Fitting a minibinder to an AraC-type sugar-binding domain

An arginine stands out from one strand of the target, offering its positive charge to two glutamates on the binder. The site around it includes a second arginine, a loop carrying a histidine and a proline, and a strand with exposed hydrophobic side chains. The target is a bacterial AraC-type arabinose-binding/dimerisation domain-containing protein, and the binder is a 93-residue minibinder.

Target sequence: MLKRTLAILALGSAVAIGVSAQTNSSAPALYVKGADIAALLQQSLTERPAMGASLITTSDHYRINLITRTEAHGAIVHRPGTELHYIVEGSGVLTTGGTVNRPADGGPATSEGGVSQRVTKGDAILIPEGTPHHYTEVDGAITYLEVRFNVPVE

Starting binder sequence: DDDMTIEDIEDLFRKFLNEEDAKEFVKIIKDNKNEDLEIKKLAEGVYFFKMIFKKDGKTYELSIFIEFLENGEIELQIQLKSDNKVVKQVVIQ

A model of the two together, with the target as the first chain:
Amino acid sequence: MLKRTLAILALGSAVAIGVSAQTNSSAPALYVKGADIAALLQQSLTERPAMGASLITTSDHYRINLITRTEAHGAIVHRPGTELHYIVEGSGVLTTGGTVNRPADGGPATSEGGVSQRVTKGDAILIPEGTPHHYTEVDGAITYLEVRFNVPVE
Amino acid sequence: DDDMTIEDIEDLFRKFLNEEDAKEFVKIIKDNKNEDLEIKKLAEGVYFFKMIFKKDGKTYELSIFIEFLENGEIELQIQLKSDNKVVKQVVIQ
């Protein structure tokens, strides 16, 4: 009776403990003040009104930005990099998937046959690596947290 | 083999950044290139550079993400941190 209970807890605990025990680094958490993030975003928007970015952190495995777009933009594809977009403010239409068409004149890429989803504050969108994506409508402005990481998802 | 070099990164700064920022980041790299530095190729046309150095009793980290897009454009994210606090950054997307 006691052995079976301990085995169940040990299996659960071993999985959790194994994950925790694999960190040999006591690297500090990265703290970035919200006021600094906002100030850098505003500075970026002053220099580039259509699309501002505040870079919270970047690495070889992930990067995190706070992004404001004020205009629709061309389709983007990333390899590597799966992206989470969490909508902090505003609304628009995110179009994902489909076939990318790159105009010969170097203008914005378009896509055909994708899925369009209206998105608003509090929504989360996970865009797999290799999936075309772009905001095809922006209702004045849309601000989203962009977490891009190199672990593929299905 | 097409490893990105420090000179390639400095050339990207001169091409895509304003003159003041390009000079500043080139100087940082040149002054500290004998310290802890690495350049990784993450995929075809995608690179990450990291340099850690000490100056005036503080530890600095310069991180650069580089992605050459299919249309010939570039995604460039440059961040300088001092003791884990962002002191300067440039984002080109």

All structures and outcomes here come from a structural model, so they are plausible predictions that no experiment has checked.

That first arginine is the target's Arg148, paired at the start with the binder's Glu67 and Glu75. The binder's second strand sets Val46 against target Pro80, and Phe48 against target Thr58, Ser59 and Asp60. Its fourth and fifth strands gather around target Leu55. Each trial makes one or two swaps in the baseline, meaning the best binder so far.

The first trial makes the swaps D1S and A43G, and computed binding goes up. Binder position 1 has no lasting contact with the target in either form. Binder Ala43 grazes target Arg79 and Pro80, while glycine grazes only Pro80. Losing a methyl group may ease the fit beside this loop, but neither swap is tested alone. Both enter the baseline.

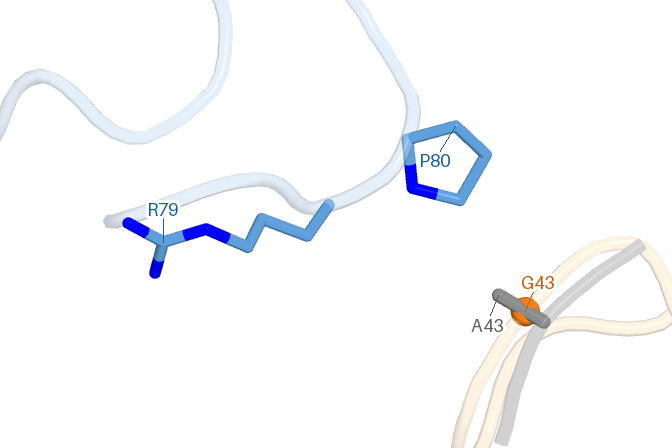
The A43G swap near target Arg79 and Pro80, with the old side chain in gray, the new one in orange and target residues in blue. Dashes in these pictures mark polar contacts in a single prediction; some don't hold up in repeat predictions, and the text doesn't count them.

With L12I and V46S, the design is less likely to bind, by the model. Binder position 12 lies in a helix and makes no sustained target contact. Serine at 46 only brushes target Arg79 and Pro80, where valine rested against the proline. Elsewhere, binder Glu67 gains a hydrogen bond to the backbone of target Arg79, and binder Glu70 stops leaning on target Arg102.

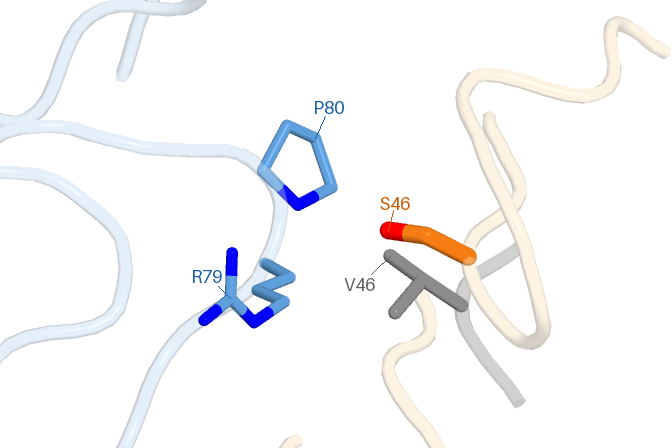
The V46S swap beside target Arg79 and Pro80.

V46S is then tried alone, and computed binding again goes down. The serine now forms a hydrogen bond to the backbone of target Arg79, but gives up valine's fit against target Pro80. A proline ring is a small nonpolar surface, and covering it appears to be worth more than the new polar bond.

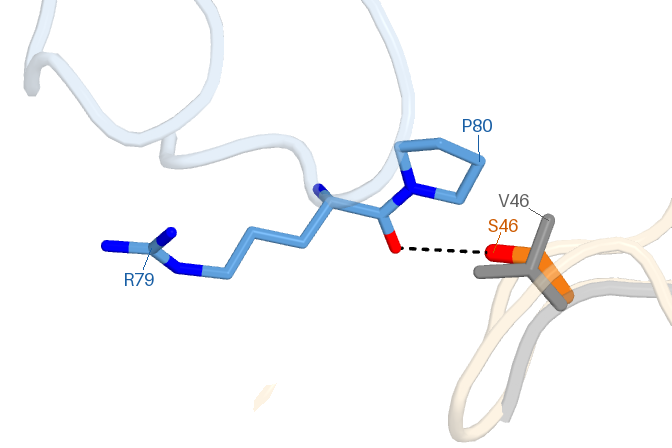
V46S as a single swap, with target Arg79 and Pro80.

D3E leaves computed binding about where it was. The swap lengthens an acidic side chain in a binder loop that does not engage the target before or after, and it is not kept.

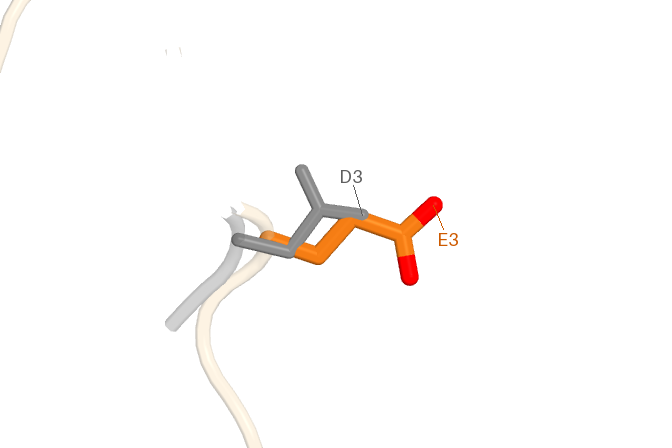
The D3E swap, with no target residue near enough to draw.

Pairing E67T with Q89S sends computed binding sharply down. Binder Glu67 had a hydrogen bond to target His78 and a salt bridge to Arg148, and the short, neutral threonine makes neither. Serine at binder position 89 likewise only skims target Leu40 and Leu55, which glutamine lay against. Binder Phe65 also loses its contact with target Arg148, though binder Lys81 gains a hydrogen bond to target Thr57. Lost reach at either swapped position could explain the drop.

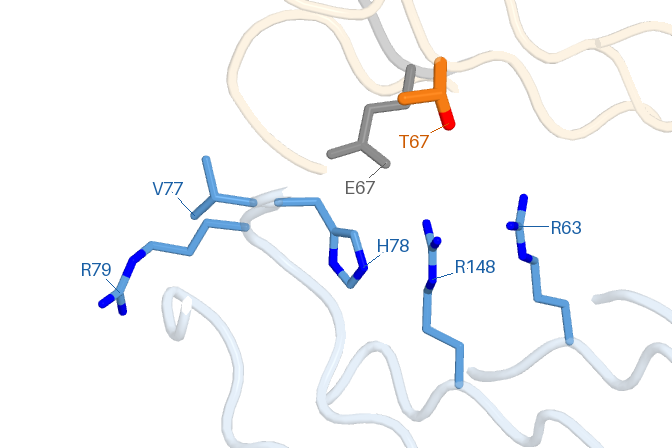
E67T among target Arg63, His78 and Arg148.

The next trial, G43A with V46P, makes binding less likely in the model. Proline at 46 still sits against target Pro80, and the restored alanine has no stable contact, but binder Gln79 loses its hydrogen bond to the backbone of target Ile56. Proline lacks a backbone NH and may distort the strand, although undoing the earlier glycine swap could also matter.

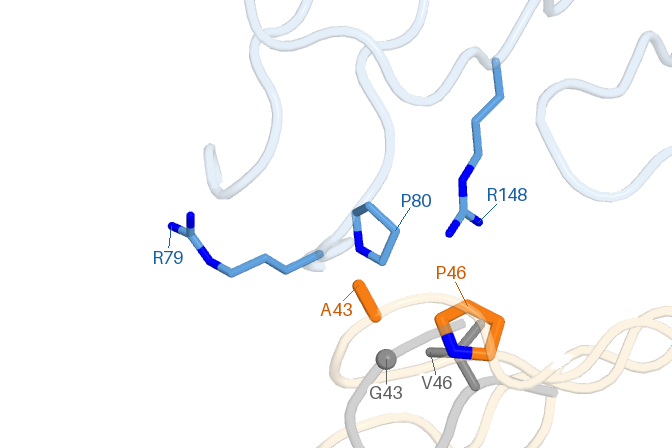
V46P and G43A, with target Arg79, Pro80 and Arg148.

F65S and E75L together make no real difference to computed binding, and the baseline stays. Binder Phe65 had rested on target Arg63 and Arg148, whereas serine hydrogen-bonds to target Thr58. Leucine at 75 gives up the salt bridge to target Arg148. The new bond may offset the losses, or the old contacts may count for little here.

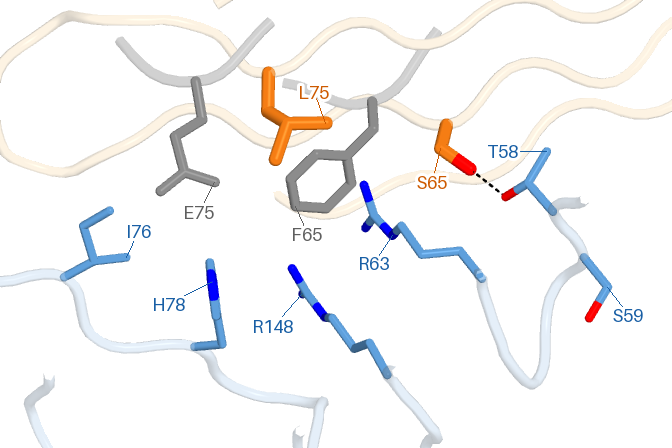
F65S and E75L facing target Thr58, Arg63 and Arg148.

After F65L and E70K, computed binding goes down. Leucine at 65 keeps contact with target Arg63 but not Arg148, and binder Glu67 picks up a salt bridge to Arg63. In a binder loop, Lys70 still lies against target Arg102, but a salt bridge has become a meeting of two positive charges. That reversal is the likelier cause, since the previous trial replaced Phe65 at no net cost.

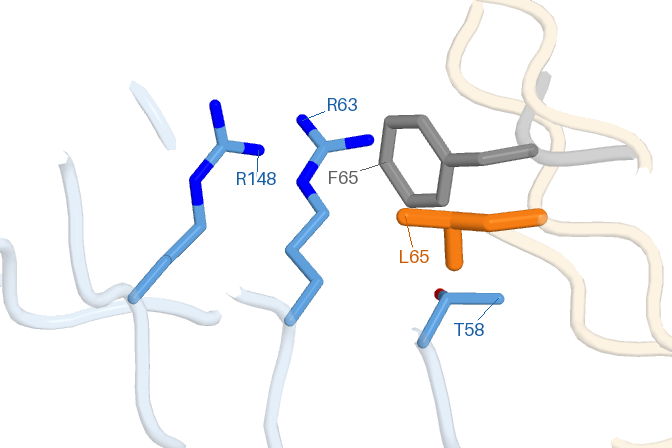
F65L beside target Thr58, Arg63 and Arg148.

A design with Q77E and S82N is about as likely to bind as the baseline, by the model, and is set aside. Binder Glu77 keeps glutamine's contacts with target Leu55 and Arg63, adding hydrogen bonds to Thr58 and Asn65 and a salt bridge to Arg63. Binder position 82 stays out of the interface. The cost of stripping water from a charged group may cancel what the extra bonds offer.

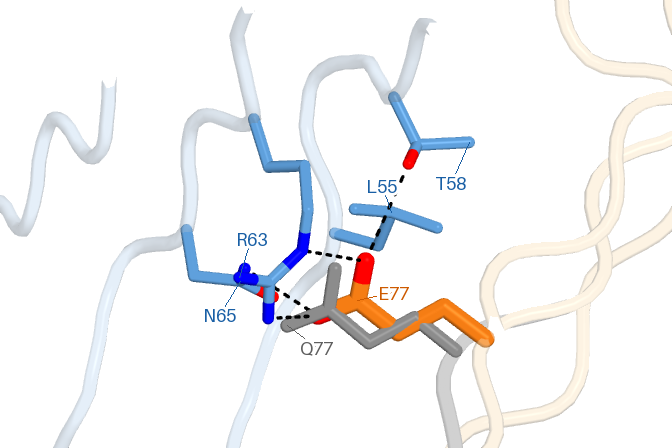
Q77E with target Leu55, Thr58, Arg63 and Asn65.

E67R and L69Y make the design far less likely to bind, by the model. It can no longer be placed on the target with confidence, so there are no new contacts to read. Binder Glu67 had bonded to target His78 and Arg148, and an arginine there would plausibly repel Arg148. Tyrosine may also crowd target Ile76 and His78, which binder Leu69 only brushed.

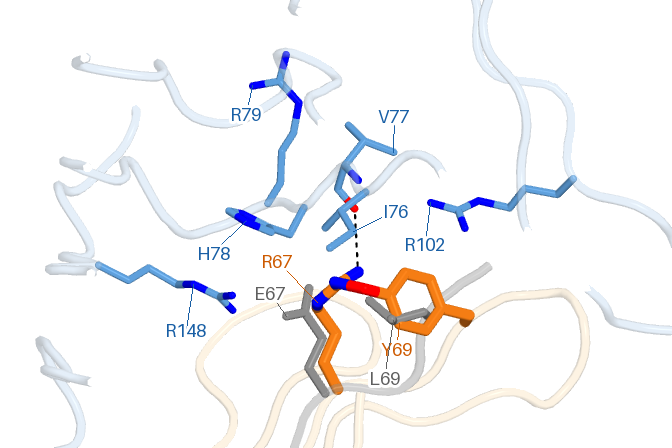
E67R and L69Y, with target Ile76, His78, Arg102 and Arg148.

Swapping in F48K and V86I lowers computed binding. The binder's Phe48 spanned target Thr58, Ser59 and Asp60, while lysine holds only Ser59. The binder shifts, with its Ile86 meeting target Leu40, its Ile92 meeting target Arg48, and its Gln89 bonding to the backbone of target Leu55. It loses the links from its Phe65 to target Arg148 and from its Gln79 to target Ile56. A flexible lysine may be a poor substitute for a broad ring, though the shift blurs the cause.

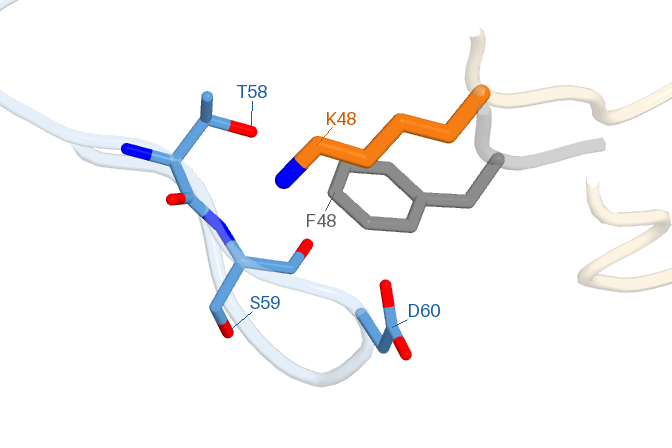
F48K against target Thr58, Ser59 and Asp60.

With Q77G and S82V, computed binding goes up. Binder Gln77 had pressed on target Leu55 and Arg63, while glycine scarcely reaches Leu55, and binder position 82 still has no regular partner. The new contact is a hydrogen bond from binder Gln93 to target Asn65. Removing the side chain at 77 may make room for it, as the similarly sized glutamate would not, and valine may help by favoring a strand. Both swaps join the baseline.

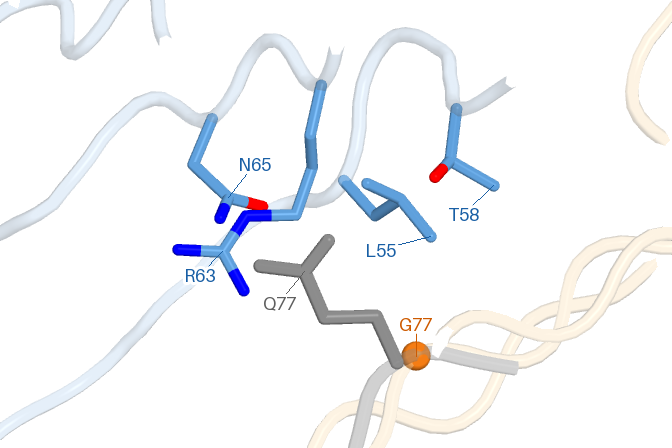
Q77G near target Leu55, Thr58, Arg63 and Asn65.

F48W and E75A bring a steep fall in computed binding. Tryptophan at 48 contacts target Ser59 and Asp60 but misses Thr58. Alanine at 75 removes the salt bridges that this baseline makes to target Arg63 and Arg148, and a new hydrogen bond from binder Gln93 to target Arg63 does not rescue the design. Glu75 was replaced without net harm earlier, which casts suspicion on the tryptophan, but it then bridged only to Arg148.

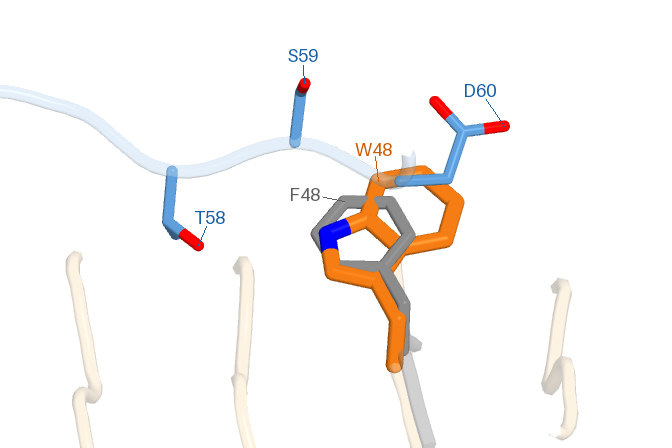
F48W alongside target Thr58, Ser59 and Asp60.

Under F48I and Q89T, the model again finds binding much less likely. Isoleucine at 48 covers target Thr58 and Ser59 but not Asp60, and threonine at 89 keeps target Leu55 but not Leu40. Binder Gln93 also loses its backbone hydrogen bond to target Arg48. Both new side chains are shorter and branch close to the backbone, so they may be unable to span the same surfaces.

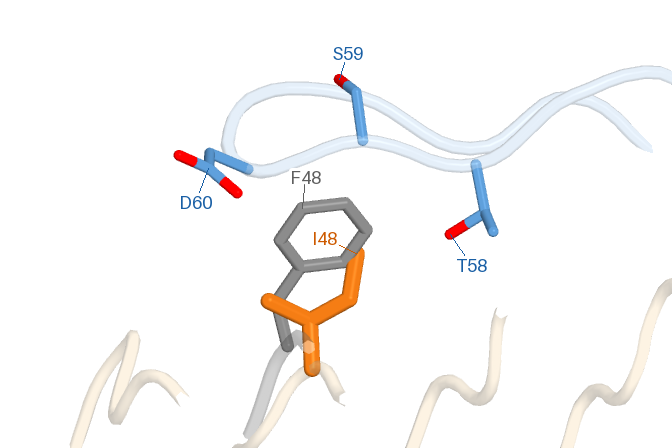
F48I with target Thr58, Ser59 and Asp60.

The swaps V46A and I78V take computed binding down. Alanine at 46 makes only glancing contact with target Arg79 and Pro80, and valine at 78 loses a faint touch on target Leu55. Binder Val86 reaches target Leu40 and binder Glu38 escapes the like charge of target Asp60, but binder Gln79 loses its bond to target Ile56. The result fits the idea that the target's proline needs covering.

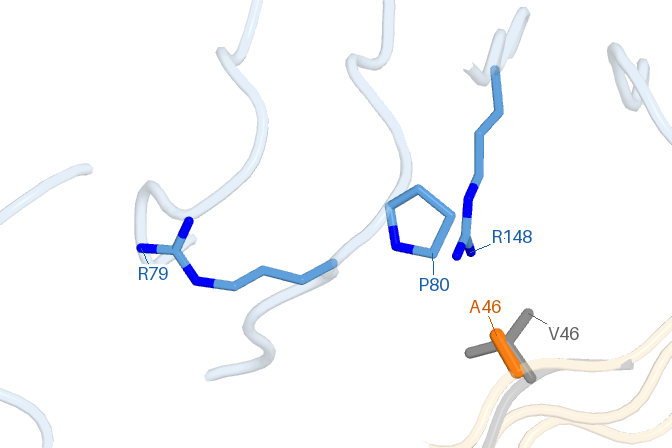
V46A near target Arg79, Pro80 and Arg148.

F25Y, on its own, makes the design more likely to bind, by the model, and is carried forward. Neither ring, on the binder's second helix, holds a contact with the target, yet the binder settles differently. Its Val86 meets target Leu40, its Gln89 bonds to the backbone of target Ala53, and its Glu38 moves away from target Asp60. In exchange, binder Gln89 stops resting on target Leu55, and binder Gln93 loses its backbone bond to target Arg48. The effect seems indirect, and the contacts do not show how the added hydroxyl causes it.

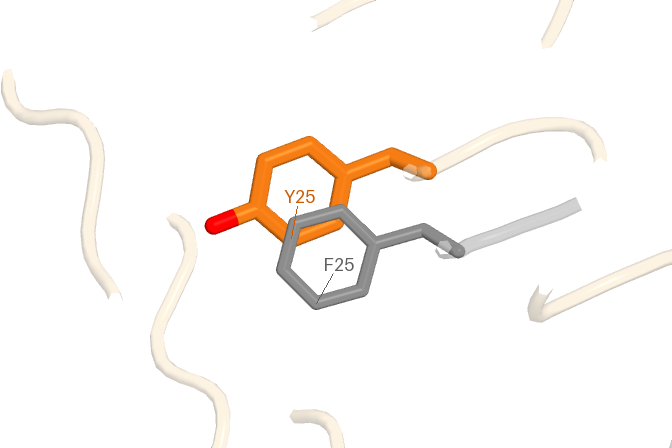
The F25Y swap, with no target residue within drawing range.

When V91K and I92K go in, computed binding drops a long way. Binder Val91 had covered target Ala53 and Leu55, and lysine keeps only Ala53. Binder Ile92 had lain against target Arg48, a contact that lysine loses. The binder moves, giving up packing against target Leu40, His78 and Arg148, though its Gln89 returns to Leu55. Positive charges probably suit neither the hydrophobic patch nor the arginine beside it.

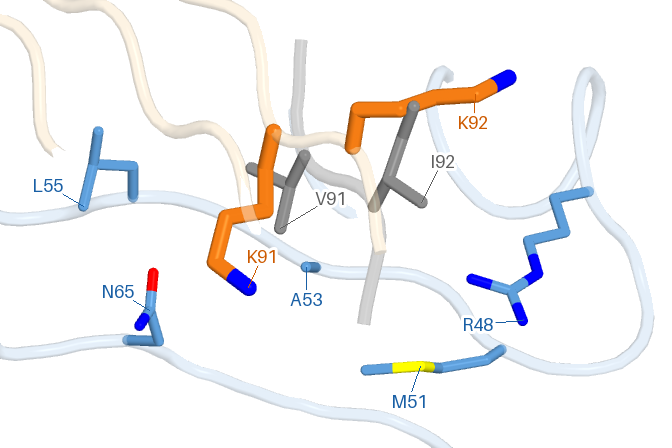
V91K and I92K opposite target Arg48, Met51, Ala53 and Leu55.

D36V with I92D also leaves the design far less likely to bind, by the model. Binder position 36 stays clear of the target. Aspartate at 92 might seem a natural partner for target Arg48, but it hardly touches it. The binder shifts, and although its Gln89 regains target Leu55, contacts with target Leu40, Ala53 and Arg148 are lost. With both charges faring badly in paired swaps, position 92 may need a nonpolar, strand-forming side chain.

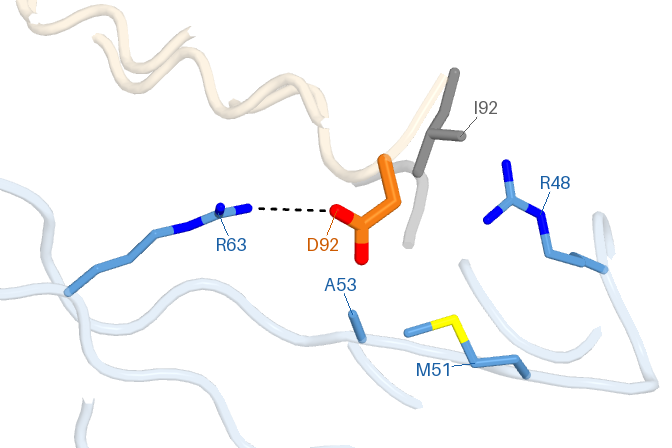
I92D near target Arg48, Met51, Ala53 and Arg63.

The best design overall is the one from the F25Y trial, carrying D1S, F25Y, A43G, Q77G and S82V. Its computed binding is far above that of the start, and its interface is predicted with confidence.

Final binder sequence: SDDMTIEDIEDLFRKFLNEEDAKEYVKIIKDNKNEDLEIKKLGEGVYFFKMIFKKDGKTYELSIFIEFLENGEIELGIQLKVDNKVVKQVVIQ

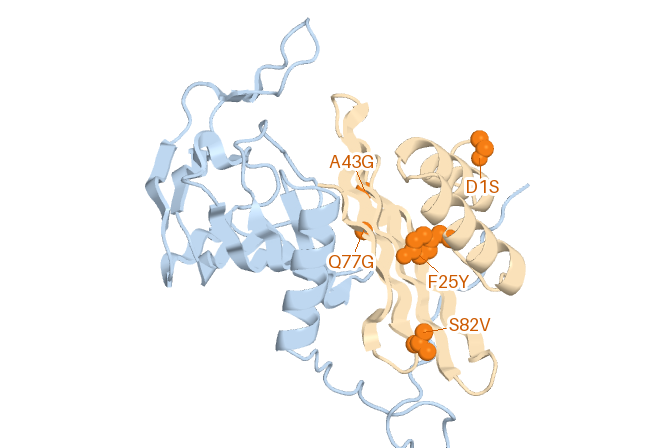
The final complex, with the target in pale blue, the binder in pale orange and the side chains that differ from the start as orange spheres.

The predictions favor a binder that meets this target's arginines with acids: Glu67 at target His78 and Arg148, Glu70 at target Arg102 and, less certainly, Glu75 at target Arg63 and Arg148. They also favor well-fitted nonpolar side chains, with Val46 on target Pro80, Phe48 across target Thr58 to Asp60, Val91 on target Ala53 and Leu55, and Ile92 along target Arg48. The binder's Gln79 and Gln89 hydrogen-bond to the target backbone around Leu55, while its Gln93 reaches target Arg63, Asn65 and Glu146, perhaps helped by the space at binder Gly77.

The designs that the model disfavors, mostly judged from paired swaps, put positive charge at binder position 67 or 70, put charge at 91 or 92, shorten 46, 67 or 89, bring proline into 46, or replace Phe48. Extra polar bonds alone do not ensure better computed binding. The predicted gains come from keeping the main contact residues while trimming side chains beside them and adjusting positions outside the interface.